Substitutions in a nanobody designed against Fumarase D

The target was Fumarase D from Enterobacteriaceae.

Target sequence: MTNKAKQDEELYQEMCRVVGKVVLEMRDLGQEPKHVVIAGLLRTSLANKNIKRSELTTQAMERVVKALAPTQ

Starting nanobody, numbered sequentially rather than by an antibody scheme: QVQLQESGGGLVQPGGSLRLSCAASGSISGIYSMGWYRQAPGKQREPVAISLDDGIAFYAEPVKGRFTISRDNAQNKVYLQMNSLKPEDTAVYYCWLRDKPTGKQSWGQGTQVTVSS

The two are predicted to dock like this:
Amino acid sequence: MTNKAKQDEELYQEMCRVVGKVVLEMRDLGQEPKHVVIAGLLRTSLANKNIKRSELTTQAMERVVKALAPTQ
Amino acid sequence: QVQLQESGGGLVQPGGSLRLSCAASGSISGIYSMGWYRQAPGKQREPVAISLDDGIAFYAEPVKGRFTISRDNAQNKVYLQMNSLKPEDTAVYYCWLRDKPTGKQSWGQGTQVTVSS
Repeated sequence: MTNKAKQDEELYQEMCRVVGKVVLEMRDLGQEPKHVVIAGLLRTSLANKNIKRSELTTQAMERVVKALAPTQ
Repeated sequence: QVQLQESGGGLVQPGGSLRLSCAASGSISGIYSMGWYRQAPGKQREPVAISLDDGIAFYAEPVKGRFTISRDNAQNKVYLQMNSLKPEDTAVYYCWLRDKPTGKQSWGQGTQVTVSS
């Protein structure tokens, strides 16, 4: 398996982890996990420059936002 | 075992502000989420604000725009900045976390917040 294939797998796994965490916490809060709401939460988090996160997590969040918000 | 230590509660006038702090210590392999729940007399404990390890934040509807959660992952600390406080915010506020990898919950002992003239 190439280094690129391992990086792609890690990115996909991180995207799944991010979405899974959000959906499960939204459910615990009694909030419906609508895709536009998830995208909005991630977009707001990405805009906060005071939050330190790995490049992998940042890339995963950006990819999820793009996948879940087809027009905005 | 995980221990949660809260501080910053107290008595404040309506319209005032308080900042709650909580530190997690003990045997911690990781933390998925940290945040705050509250319980007013005669009511069920309810979530107030929860922060994921990547900075995603959730707020209960009554506190949106007034409360801000923030998190220091390096020190396993979480903060709740409470502005424009109202009498209905009076409650015991509990620090809470969900650990990695099991998702098991841990709770602090609670800190009293009282909003009254």

All structures were computed models of the complex, and all binding outcomes were predictions rather than measurements.

For F58I in CDR2 with R98L in CDR3, predicted binding was lower than for the starting nanobody, which remained the baseline, meaning the best design so far. Neither could be placed reliably on the target, so no contacts explained the difference.

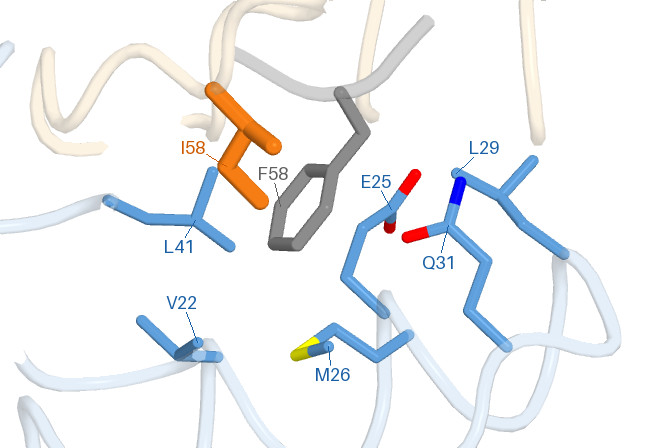
Binder substitution F58I, with the old side chain in gray, the new one in orange, and target residues including E25, L29 and Q31 in blue. The close-ups each come from a single predicted structure, whose polar contacts are dashed; the description keeps to bonds found in a majority of the models.

Applied to the baseline, Y32H in CDR1 and D54H in CDR2 were together predicted to be binding-neutral. The model still offered no dependable binding geometry, and the histidines were not kept.

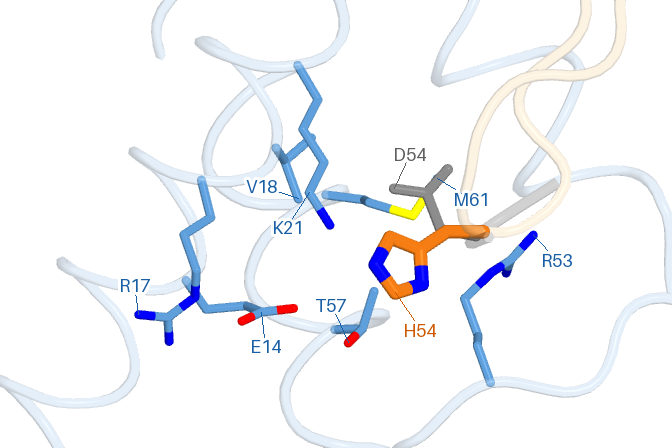
Binder substitution D54H, shown with target R17, K21 and R53.

With F58W alone, predicted binding improved. A well-defined complex emerged, in which binder W58 rested against target L29 and hydrogen-bonded to target Q31. The indole offers a broader surface than phenylalanine and adds a hydrogen-bond donor, either of which may have helped settle the nanobody. This design became the baseline.

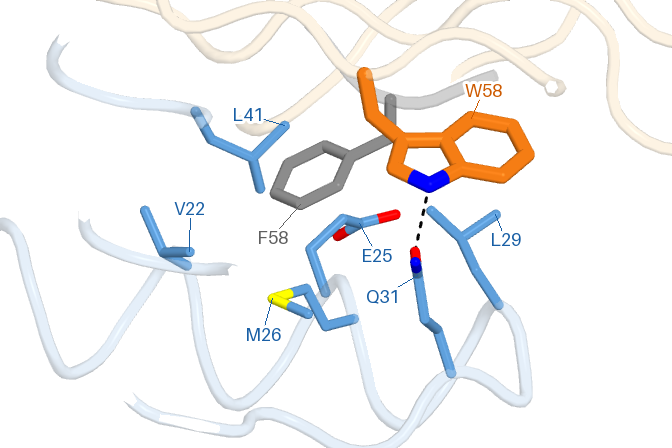
Binder substitution F58W, shown with target M26, L29 and Q31.

Introduced into the baseline, D54Q and G55L in CDR2 produced a loss in predicted binding and were not retained. Binder D54 had formed salt bridges with target R17 and K21 and a backbone hydrogen bond to target R53, while binder G55 had made a backbone hydrogen bond to target S45. The variant had no reliable placement. Added bulk at the glycine may have disturbed the loop, although the substitutions were not tested separately.

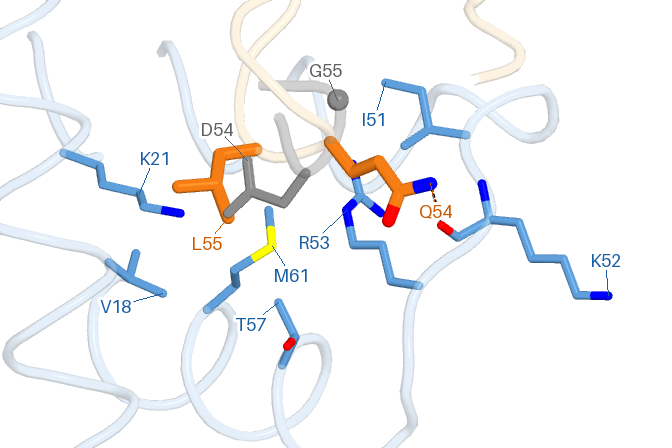
Binder substitutions D54Q and G55L, shown with target K21, I51 and R53.

The design carrying S33N in CDR1 and D53Y in CDR2 was predicted to bind far more loosely than the baseline and was set aside. Binder S33 had hydrogen-bonded to target E25, and binder D53 had paired with the positive charge of target K21. With both side chains enlarged and the acid removed, the complex became uncertain, suggesting that at least one of these polar contacts mattered.

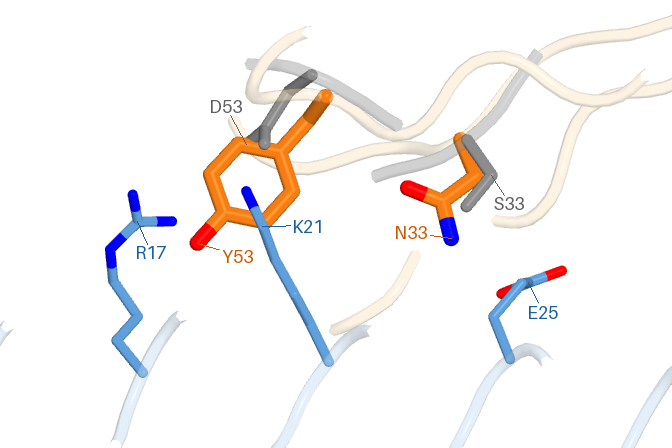
Binder substitutions S33N and D53Y, overlaid on the baseline's pose, with target R17, K21 and E25.

For I56V in CDR2 with W96Y in CDR3, predicted binding was higher, and both were carried forward. Binder I56 had packed against target V22, L42 and M61, whereas the smaller valine only grazed these and target L41 and S45. Binder Y96 hydrogen-bonded to target E25, which the tryptophan had scarcely reached. Elsewhere, binder W58 gained packing against target Q31, and binder D54 lost its salt bridge to target R17. The new contacts may have outweighed the losses, but neither substitution could be credited alone.

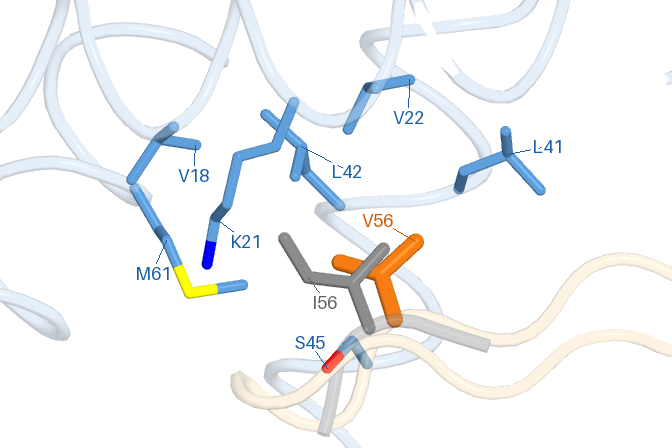
Binder substitution I56V, shown with target V22, L42 and M61.

Applied to the baseline, I50V and L52S in CDR2 were predicted to disfavor binding strongly and were dropped. Binder I50 had lain against target E25 and L29, and binder L52 against target K21, V22 and E25. With both shortened, no trustworthy complex remained, probably because too little nonpolar surface was left to cover this target helix.

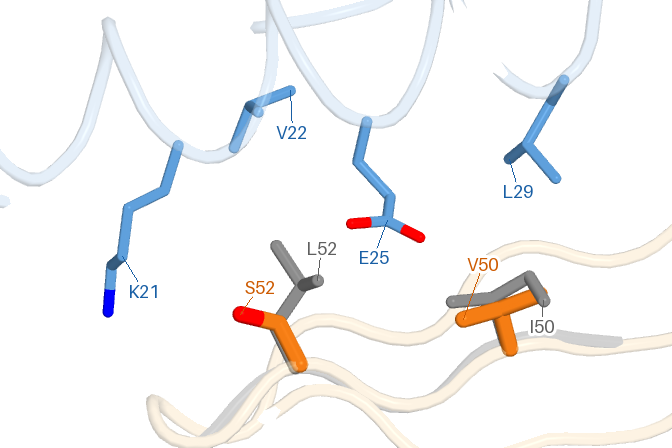
Binder substitutions I50V and L52S, overlaid on the baseline's pose, with target K21, V22, E25 and L29.

With Y32N and W58L, predicted binding weakened, and the baseline stood. Binder Y32 had brushed target K21, while N32 had no lasting contact. Binder L58 packed against target E25, M26, L29 and L41 but lacked the tryptophan's contacts with target Q31. Target E25 also lost its bonds to binder S33, Y96 and R98, pairing with binder K100 instead. That rearrangement may have cost more than the new packing returned.

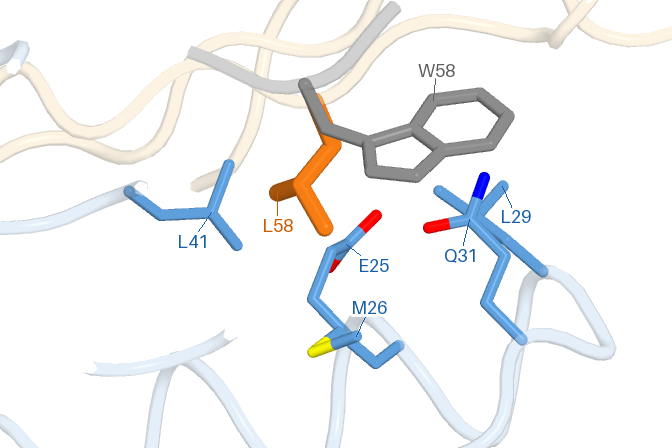
Binder substitution W58L, shown with target M26, L29, Q31 and L41.

Introduced into the baseline, D54Y and R98Q produced no net change in predicted binding and were not adopted. Binder Y54 exchanged the salt bridge to target K21 for packing against target V18, K21, T57 and M61, with backbone hydrogen bonds to target S45 and R53. Binder R98 had formed salt bridges with target E25 and D28, whereas Q98 only skimmed the latter. Binder V56 gained a contact, and binder S33, P47 and I50 lost contacts. The gains and losses plausibly cancelled.

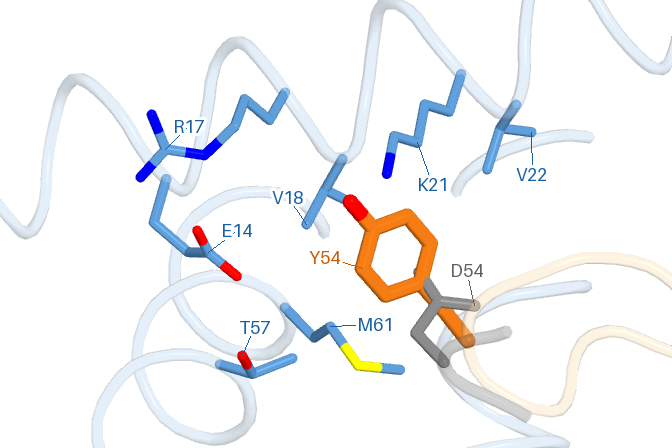
Binder substitution D54Y, shown with target V18, K21, T57 and M61.

The design carrying K100W in CDR3 was predicted to bind more tightly and became the baseline. The lysine had made no persistent contact, but W100 lay across target L24, E25 and D28 and hydrogen-bonded to E25. Binder Y96 moved its hydrogen bond from target E25 to D28. Salt bridges from binder D54 to target K21 and from binder R98 to target E25 were lost, so the large ring's coverage of the helix apparently more than compensated.

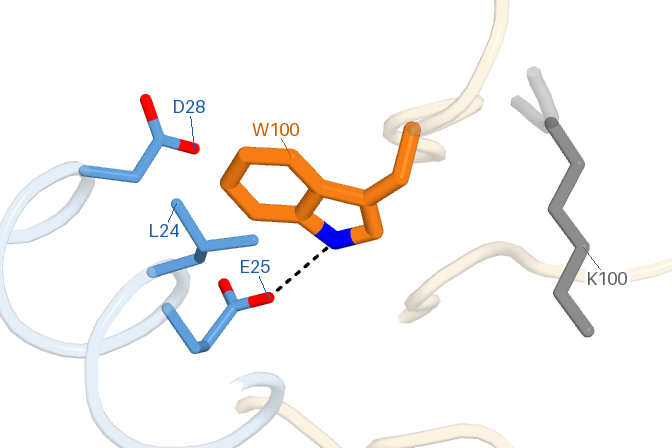
Binder substitution K100W, with the earlier binder overlaid on the new pose, beside target L24, E25 and D28.

For I31D in CDR1 with W58I, predicted binding was higher, and both entered the baseline. Binder I31 had lacked a stable partner, whereas D31 formed salt bridges with target R17 and K21. Binder I58 packed against target E25, M26 and L29, where the tryptophan had covered L29 and Q31. Binder D53 gained a salt bridge to target R17, and binder D54 gained contacts with target S45 and M61, although binder Y96 and W100 lost their hydrogen bonds and W100 drew away from target D28. A better charge match to the basic patch was a plausible contributor. I58 had earlier fared worse alongside R98L, so its own effect remained unresolved.

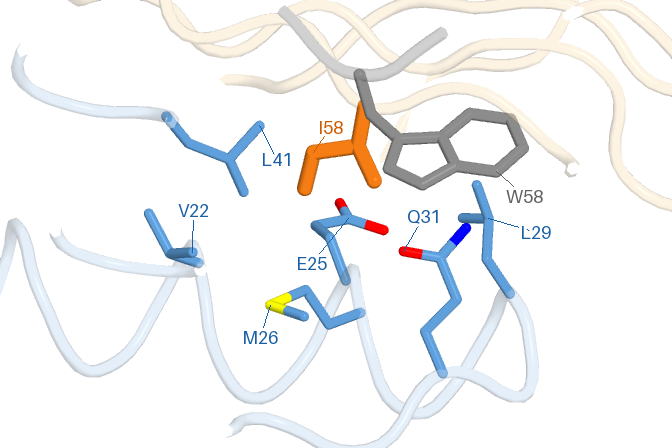
Binder substitution W58I, shown with target E25, M26, L29 and Q31.

Applied to the baseline, I50S and R98H were predicted to disfavor binding and were not kept. Binder S50 stayed against target E25 and hydrogen-bonded to it, but no longer covered target L29. Binder H98 made only glancing contact with target D28, in place of arginine's salt bridges to target E25 and D28, and binder D31 lost its bridge to target K21. Histidine, shorter and mostly neutral, was probably a poorer match for these acids.

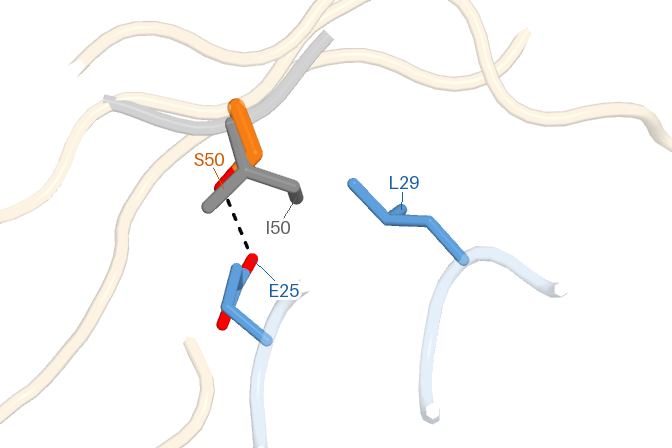
Binder substitution I50S, shown with target E25 and L29.

With I50L and G55E, predicted binding weakened greatly, and the baseline was unchanged. Binder L50 kept contact with target E25 but not L29. Binder G55 had lightly touched target S45 and I51, whereas E55 hydrogen-bonded to target R53, S54 and T57 while sitting near the like charge of target E14. Binder I58 gained packing against target L41, but binder D31, D53 and D54 lost bonds to target R17, K21 and S45, respectively. Repulsion and displaced neighbors may have outweighed the added hydrogen bonds.

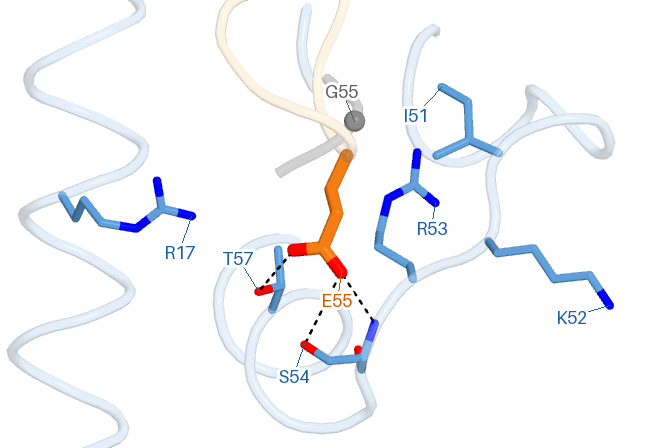
Binder substitution G55E, with the earlier binder overlaid on the new pose, beside target R53, S54 and T57.

Introduced into the baseline, L52I produced a loss in predicted binding and was discarded. Isoleucine met the same target residues as leucine, K21, V22 and E25, but packing was lost between binder D54 and target M61 and between binder V56 and target L42. Branching closer to the backbone may have shifted the rest of CDR2.

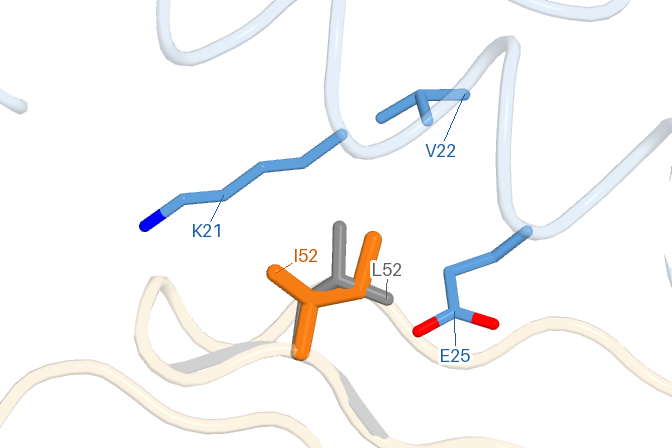
Binder substitution L52I, shown with target K21, V22 and E25.

The design carrying D53A and V56Y was predicted to bind far more loosely and was not retained. Binder D53 had formed salt bridges with target R17 and K21, while A53 made no sustained contact. Binder Y56 kept valine's packing against target V22 and L42 and added target S45, but binder D54 parted from target M61. Losing the acid was a likely cause, though crowding by the tyrosine could not be excluded.

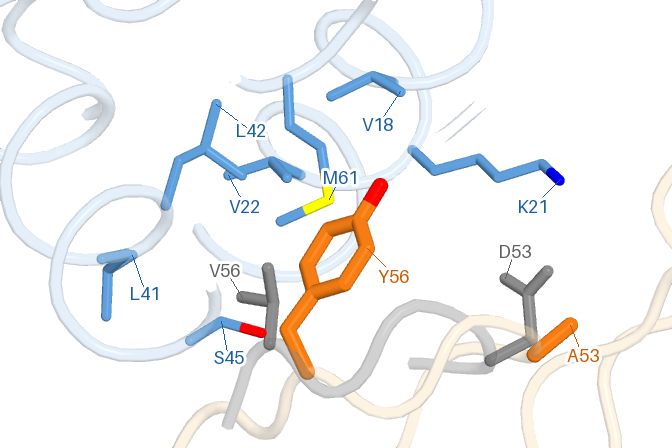
Binder substitutions D53A and V56Y, shown with target K21, V22, L42 and S45.

For Y59W in CDR2 with R98F, predicted binding was much lower, and the baseline stood. Binder residue 59 kept its backbone hydrogen bond to target Q31. Binder F98, however, found no stable partner, leaving the lost salt bridges to target E25 and D28 as the likelier explanation.

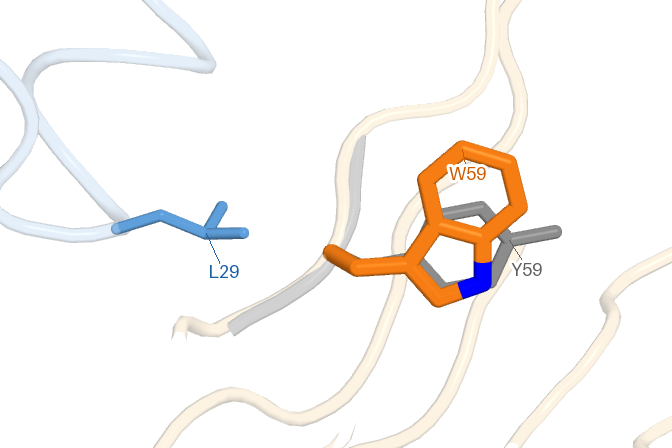
Binder substitution Y59W, shown with target L29.

Applied to the baseline, L52P was predicted to disfavor binding and was not adopted. Proline still packed against target K21, V22 and E25 and added a backbone hydrogen bond to K21. Binder D31 and D54 gained packing against target R17 and I51, respectively, but D54 lost its contacts with target R53 and M61, and binder V56 left target V22. As with isoleucine, the cost seemed to arise farther along the loop.

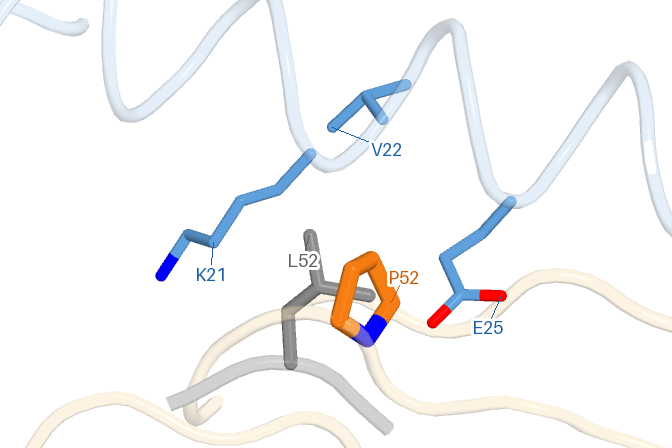
Binder substitution L52P, shown with target K21, V22 and E25.

The best design overall carried I31D, I56V, F58I, W96Y and K100W. It was predicted to bind far better than the starting nanobody, and its interface was modelled with confidence.

Final sequence: QVQLQESGGGLVQPGGSLRLSCAASGSISGDYSMGWYRQAPGKQREPVAISLDDGVAIYAEPVKGRFTISRDNAQNKVYLQMNSLKPEDTAVYYCYLRDWPTGKQSWGQGTQVTVSS

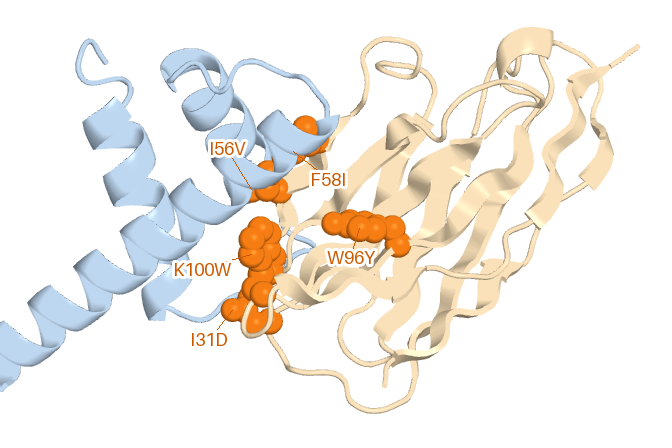
The whole final complex, with the target in pale blue, the binder in pale orange and side chains that differ from the start as orange spheres.

The predictions favored a binder that matched the charges along the target helix spanning R17 to L29 and covered its nonpolar surface. Aspartates at binder positions 31 and 53 faced target R17 and K21, binder R98 paired with target E25 and D28, and the small hydroxyl side chain of binder S33 bonded to target E25. Packing came from binder P47, I50 and I58 around target L29, leucine at binder 52 against target K21, V22 and E25, valine at binder 56 against target V22 and L42, and tryptophan at binder 100 over target K21, L24 and E25. Binder D54 and Y59 added backbone hydrogen bonds. Position 58 accommodated tryptophan or isoleucine, and only F58W and K100W were shown to help on their own.

The predictions argued against isoleucine or proline at binder 52. On the less direct evidence of paired substitutions, they also disfavored removing the acid at 53, replacing I50, enlarging G55, or giving up R98 without compensating contacts.